Nanobody variants against a virulence factor domain-containing protein

The target was a virulence factor domain-containing protein from Bacteria candidate phyla.

Target sequence: MATYRIIAWRGIPASVEVRDERETVTRELSERFQMLIDSAAMQLGLHEAEAYIEQWSRSEAQERPGPAPQVADAVVAELEERFPEFIGLAFRHS

Starting nanobody, numbered sequentially along the chain: EVQLVESGGGVVQPGGSLRLSCAASGFTIRYKFMYWYRQAAGIERELIAAIYPPDVIKYVDSVKGRFTISRDNSENTMYLQMNSLRAEDTGLYYCARLQNVAIILGGLGEDSFSWGQGTLVTVSS

The predicted pose of the binder on its target:
Amino acid sequence: MATYRIIAWRGIPASVEVRDERETVTRELSERFQMLIDSAAMQLGLHEAEAYIEQWSRSEAQERPGPAPQVADAVVAELEERFPEFIGLAFRHS
Amino acid sequence: EVQLVESGGGVVQPGGSLRLSCAASGFTIRYKFMYWYRQAAGIERELIAAIYPPDVIKYVDSVKGRFTISRDNSENTMYLQMNSLRAEDTGLYYCARLQNVAIILGGLGEDSFSWGQGTLVTVSS
């Protein structure tokens, strides 16, 4: 059994942190997610240092069966498939 | 494999200038949180400057107006232009890459980064 959290900028995921009884594993999403974050930050005027950093958040913990490395890969794959949804959300205000 | 190689250190008189380079390989510098740290003898490494995507820049107060961080994405290289150098700027200068963004939410330590080997800057009369 592992627990995972999604690290996101205004809801756009960038990284997954997964913990089990043996280890903590962190996986970055593909670069297109950071490209999307960059574009949203520029367009929304949130690219000044304090404003940019304030948008990062860690989700609530979620549980998933399996060892942390396998859970991390599975969660990343699911988020990668949802990339078009994150494009649709990236530029919405509030 | 992630590698960071600093260069450009040397000996300079007070008021002088140096330009440090950090050549990166194994990753694309454009999309990473990148930092310059320095370490004087007997002291912990201290943050000097950071550059985050897309080009969000931060300096500590002691170097503002004197140092400029930048990067050249086509060369995969980060720079630190250091002007008006003072004796207290003497130290080993490191470039660093944040291992992943989750770390910024929990506080930064030395194990938060992939580090270069450092380049020595000596400011002496």
């Amino acid at each position: 059994m592992a627990t995972y959290r999604i690290i996101a900028w205004r809801g756009i995921p960038a990284s997954v942190e997964v913990r089990d009884e043996r280890e903590t594993v962190t996986r970055e999403l593909s670069e297109r997610f950071q490209m999307l974050i960059d574009s949203a930050a520029m367009q929304l005027g949130l690219h000044e240092a304090e404003a940019y950093i304030e948008q990062w958040s860690r989700s609530e913990a979620q549980e998933r069966p399996g060892p942390a490395p396998q859970v991390a890969d599975a969660v990343v794959a699911e988020l990668e498939e949802r990339f078009p949804e994150f494009i649709g959300l990236a530029f919405r205000h509030s | 494999e992630v590698q960071l190689v600093e260069s450009g250190g040397g000996v300079v008189q007070p008021g002088g200038s140096l330009r440090l380079s950090c050549a990166a390989s194994g990753f694309t510098i454009r999309y990473k949180f990148m930092y310059w740290y320095r370490q004087a003898a007997g002291i912990e490494r201290e943050l000097i400057a950071a550059i985050y995507p897309p080009d969000v820049i931060k300096y500590v107060d002691s170097v503002k107006g004197r140092f400029t961080i930048s990067r050249d994405n086509s060369e995969n290289t980060m720079y630190l232009q250091m002007n008006s150098l003072r004796a207290e700027d003497t130290g080993l200068y490191y470039c660093a890459r944040l291992q992943n963004v989750a770390i910024i939410l929990g506080g930064l330590g030395e194990d938060s980064f992939s580090w270069g080997q450092g380049t020595l800057v000596t400011v002496s009369s």

All the structures were computed, so take every effect on binding as a prediction rather than a measurement.

The first variant, G106->D, was predicted to make the binder far more potent than the starting design. In CDR3, the glycine had only grazed target R58, whereas aspartate formed a salt bridge with it. That pairing apparently outweighed the cost of sitting near the negative charge of target E17. This variant became the parent sequence.

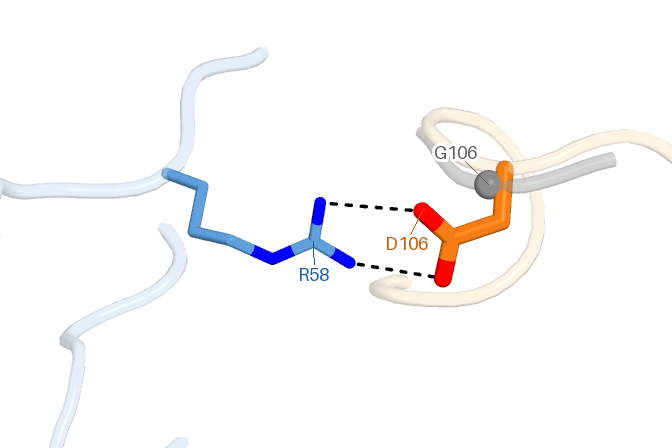
G106->D beside target R58, with the old residue in gray, the new one in orange and the target in blue. In every panel, a dashed line is a polar contact in that particular model; the discussion ignores those that don't recur across predictions.

My read on Y31->F/Y52->F/I57->L was a probable gain in affinity. Like the tyrosines before them, F31 in CDR1 lay against target E31, Q34 and M35, and F52 in CDR2 against target Y52 and I53. Binder position 57 still only brushed target A49, while binder F33 regained a contact with target Y52. I could not credit any single replacement, and all three entered the parent sequence.

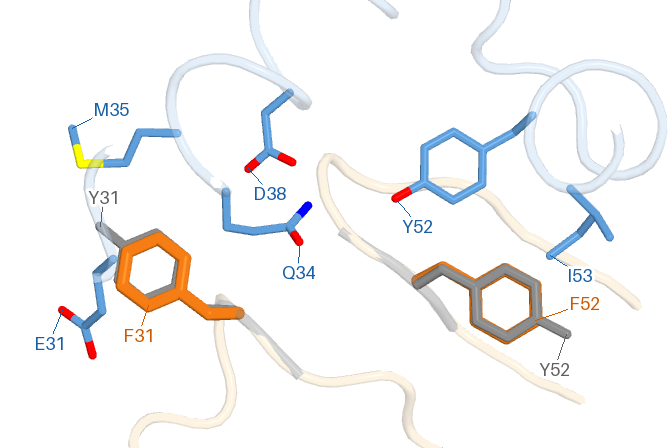
Y31->F/Y52->F with target E31, Q34, M35, D38, Y52 and I53.

With the reversal F52->Y, the predicted verdict for binding was essentially no change. Either ring rested on target Y52 and I53, so the hydroxyl seemed to matter little. The parent sequence kept F52.

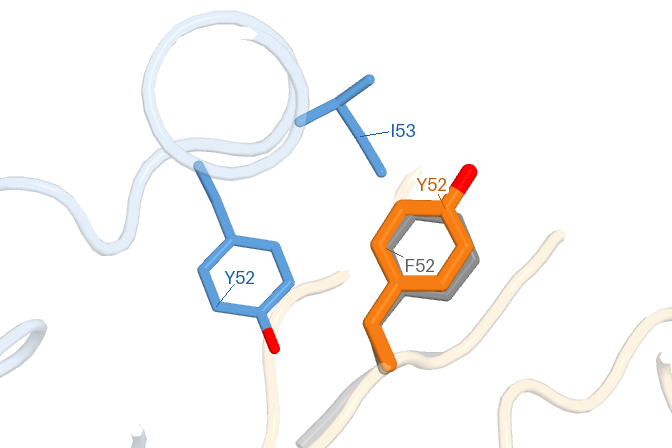
Binder F52->Y beside target Y52 and I53.

A102->W, in CDR3, was expected to leave the binder far less potent than the parent sequence. Alanine had sat against target I7 and E17, with a backbone hydrogen bond to target R58. Tryptophan kept that bond and the I7 contact but traded E17 for target T26, and binder L105 lost touch with I7. The large ring probably disturbed the fit of the loop, and alanine stayed.

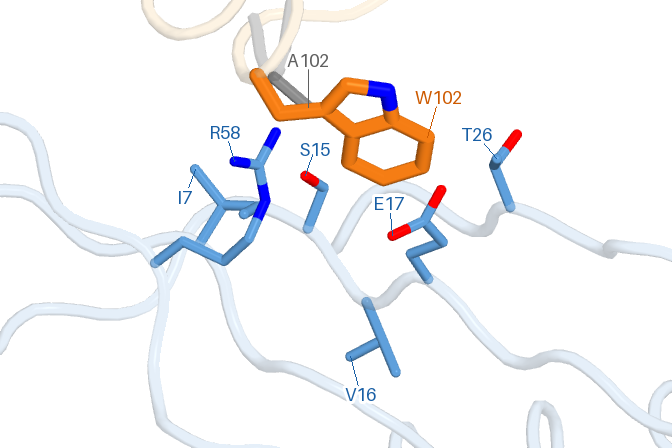
A102->W among target I7, S15, V16, E17, T26 and R58.

I read I104->D as a probable large loss in affinity. This CDR3 isoleucine had leaned on target W56, and the variant could not be placed reliably, so its contacts were unknown. A carboxylate was presumably a poor substitute for a hydrocarbon against that aromatic ring, and the replacement was dropped.

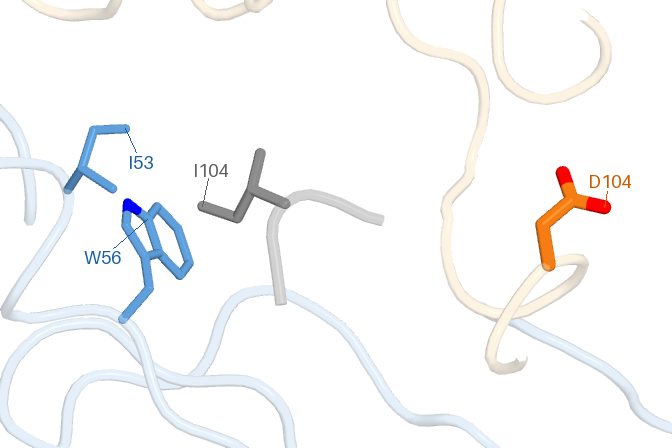
I104->D near target I53 and W56, with the variant laid onto the parent's pose.

When F31->L/V101->I/L105->S was introduced, the computed verdict was severe impairment. Binder F31 had covered target E31, Q34 and M35, V101 had touched target W56, and L105 had spanned target I7, W56, S57 and R58. No trustworthy arrangement emerged for the variant. Losing the leucine's nonpolar surface was one plausible cause, but the three effects could not be separated, and none of the replacements was kept.

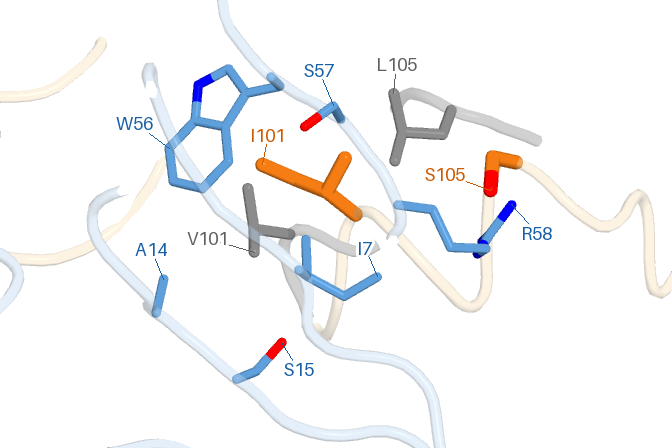
V101->I/L105->S overlaid on the parent's pose, with target I7, A14, S15, W56, S57 and R58.

L105->D, on its own, was predicted to render the binder far less potent. Leucine had nestled against the target's strands at I7, W56, S57 and R58, whereas the aspartate variant had no convincing placement. I inferred that the nearby arginine could not compensate for putting a charge on a largely nonpolar patch. Leucine remained.

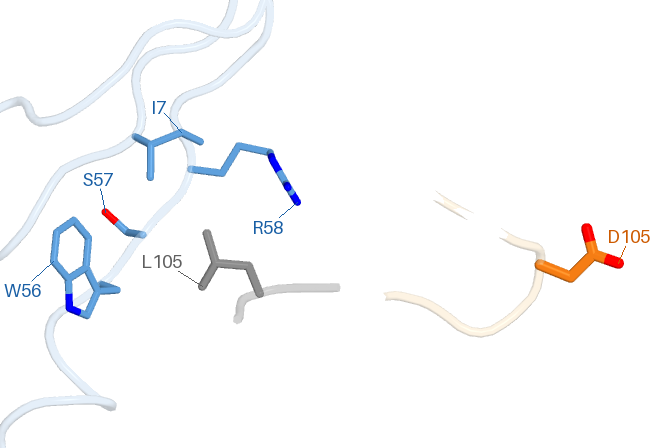
L105->D laid onto the parent's pose beside target I7, W56, S57 and R58.

For A102->L, my reading was a likely steep drop in affinity. Alanine had fitted against target I7 and E17 while its backbone bonded to target R58, but with leucine the binding geometry became uncertain. Taken with the tryptophan result, this suggested room for only a small side chain, and the parent sequence was unchanged.

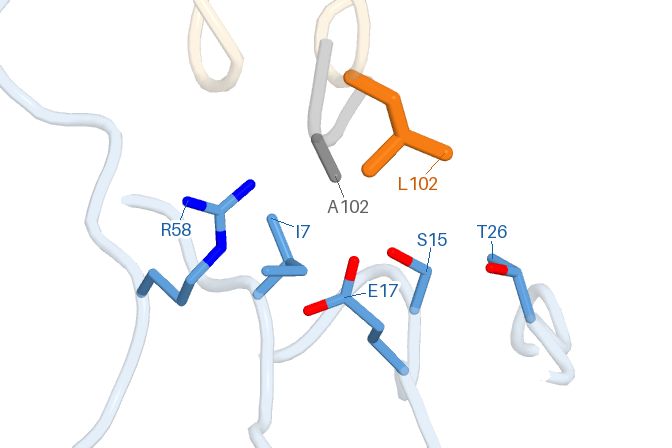
A102->L with target I7, S15, E17, T26 and R58.

With V101->Q in CDR3, the modelled verdict was impairment. Glutamine still touched target W56, as valine had, but binder I104 lost its contact with W56 and binder L105 came away from target I7. The longer, polar side chain may have unsettled its hydrophobic neighbors, and valine was retained.

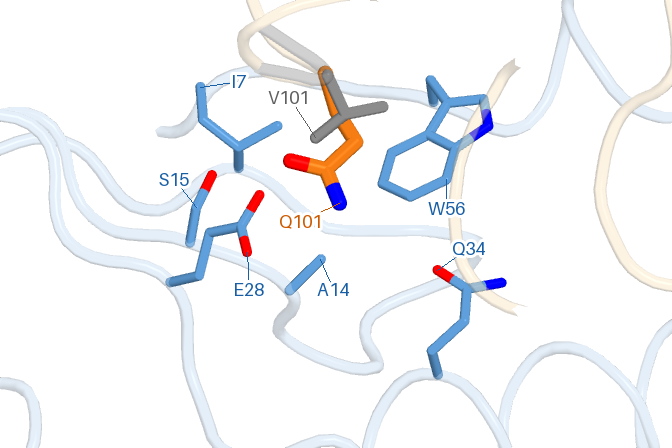
V101->Q among target I7, A14, S15, E28, Q34 and W56.

F52->Y/P53->G/P54->S, all in CDR2, was expected to make the binder much less potent. The binder shifted, and its residue 52 left target Y52 and I53 to lie against target D38 and M42, hydrogen bonding to D38. P53 had touched target Q34 and made a backbone hydrogen bond to target Y52, and P54 had met D38 and M42, but neither successor held a stable contact.

Elsewhere, binder F33 exchanged target W56 for D38, M42 and H47, binder F31 lost target Q34, and binder K32 lost its salt bridge to target E28. Removing both prolines may have loosened the loop, although this variant isolated no cause. It was set aside.

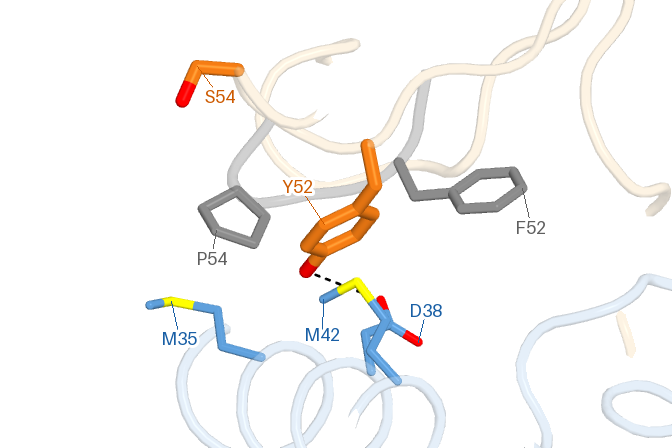
F52->Y/P54->S near target M35, D38 and M42, with the old binder laid onto the new pose.

My read on P54->K was probably a large loss in affinity. Lysine kept proline's contact with target M42 but not with D38, despite their opposite charges. The salt bridge from binder K32 to target E28 disappeared, as did the backbone hydrogen bond from binder P53 to target Y52. The long side chain may simply have fitted badly against the helix, and it was not carried forward.

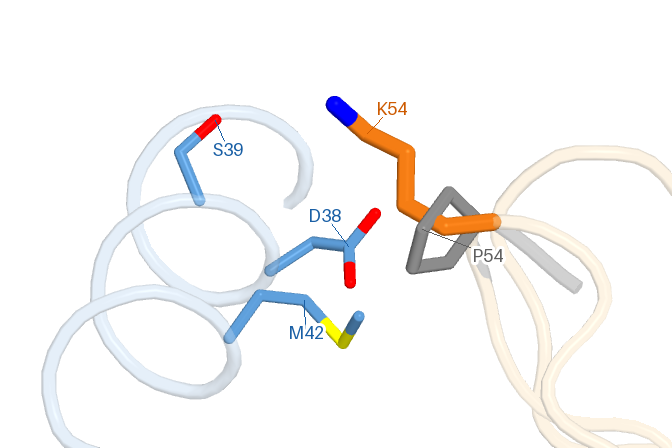
P54->K near target D38, S39 and M42, with the old binder superimposed on the new pose.

When P54->S came alone, the predicted verdict was no real change. Serine gave up target M42 but stayed against target D38 and hydrogen bonded to it. Binder P53 lost its bond to target Y52, and binder I104 moved from target W56 to I53. Gains and losses apparently balanced, so serine alone did not account for the result of the CDR2 triple replacement. The parent sequence stood.

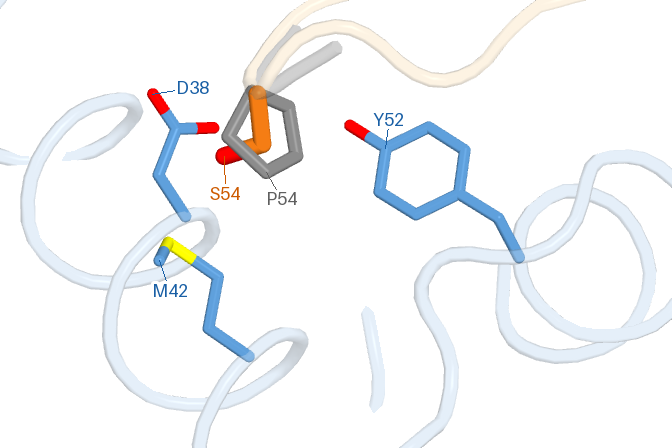
P54->S beside target D38, M42 and Y52.

N100->D was computed to leave the binder far less potent. This CDR3 asparagine had rested on target T26, whereas aspartate found no lasting partner. One lost contact hardly explained so large an effect. Since the two side chains are similar in shape, I suspected the new charge, perhaps repelled by acidic target residues such as E28. Asparagine stayed.

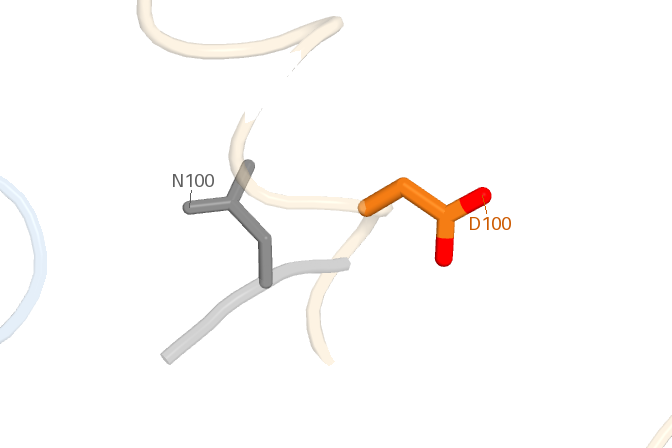
N100->D, with the old binder laid onto the new pose and no target residue near enough to draw.

I took L105->Q as a probable major loss in affinity. Leucine's contacts with target I7, W56, S57 and R58 gave way to a complex that could not be modelled with confidence. Because glutamine is neutral, this suggested that the site disfavored polar side chains even without a charge. The parent sequence kept L105.

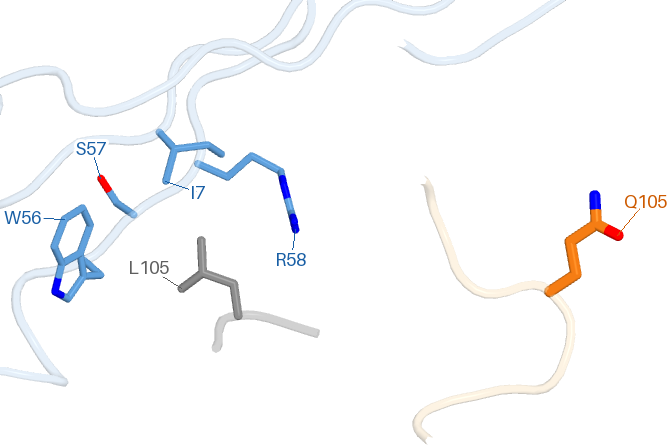
L105->Q overlaid on the parent's pose, with target I7, W56, S57 and R58.

With P54->A, the predicted verdict for binding was improvement. Alanine kept the contact with target D38 and lost the one with M42, while binder P53 lost its backbone hydrogen bond to target Y52. Those contacts did not explain the gain, though they suggested that losing the same bond had not been lysine's main problem. A54 joined the parent sequence.

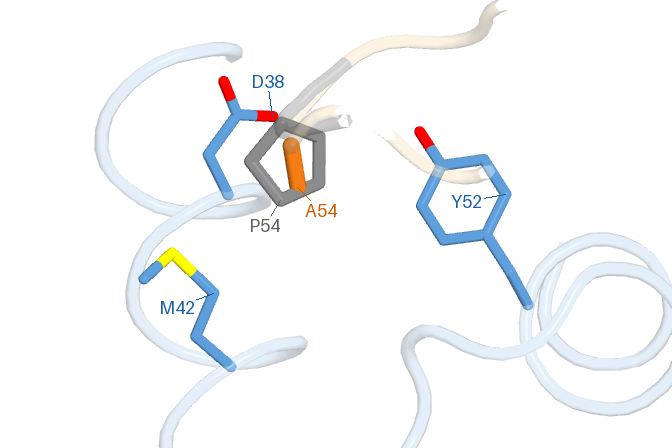
P54->A beside target D38, M42 and Y52.

F31->Y was expected to leave the binder about as potent as this new parent sequence. Tyrosine covered target E31, Q34 and M35, as phenylalanine had, and also reached target D38 to no evident benefit, so F31 stayed. Restoring tyrosine had thus made little difference at either binder position 31 or 52. With I57->L never tested alone, the source of their joint gain remained open.

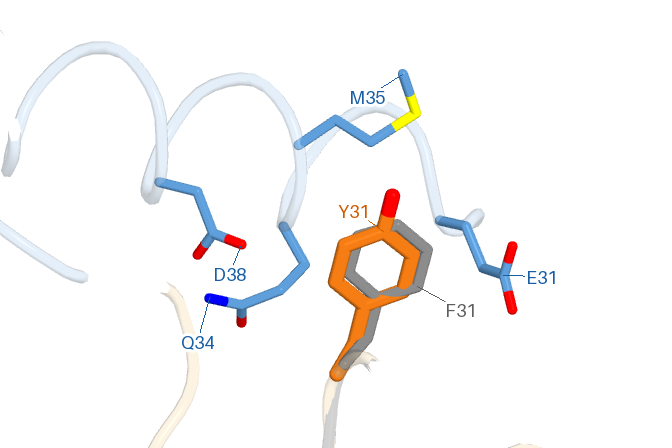
F31->Y against target E31, Q34, M35 and D38.

The best design overall carried Y31->F/Y52->F/P54->A/I57->L/G106->D. It was predicted to bind far better than the starting nanobody, and its interface was modelled with confidence.

Final sequence: EVQLVESGGGVVQPGGSLRLSCAASGFTIRFKFMYWYRQAAGIERELIAAIFPADVLKYVDSVKGRFTISRDNSENTMYLQMNSLRAEDTGLYYCARLQNVAIILDGLGEDSFSWGQGTLVTVSS

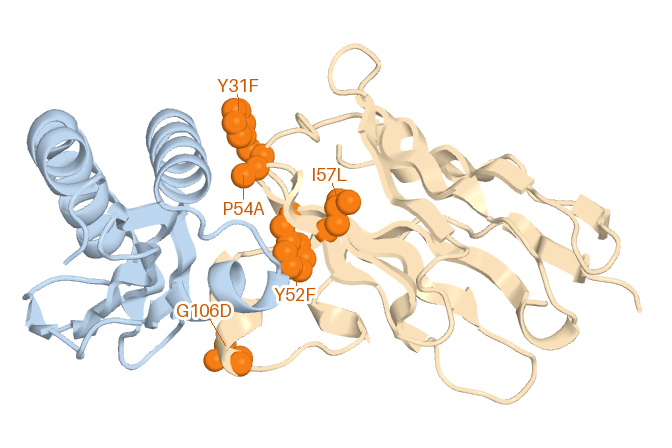
The whole final complex, with the target in pale blue, the binder in pale orange and the side chains that differ from the start as orange spheres.

So what did this target want from a binder? In CDR3, the predictions favored hydrophobic side chains at V101, I104 and L105, over the patch formed by target I7 and W56. They also favored a small A102 with its backbone bonded to target R58, a neutral N100 against target T26, and an aspartate at 106 to pair with R58.

Along the target's helices, the predictions accepted either phenylalanine or tyrosine at binder positions 31 and 52, and preferred a compact residue at 54, with alanine the best of those tried. The best model also paired binder K32 with target E28, set F33 on target Y52 and W56, and placed V56 against target H47, E48, A49 and Y52, though these binder positions were never varied. The predictions argued against bulk at binder position 102, aspartate at 100 or 104, polar side chains at 101 or 105, lysine at 54 and, more tentatively, removing both CDR2 prolines together.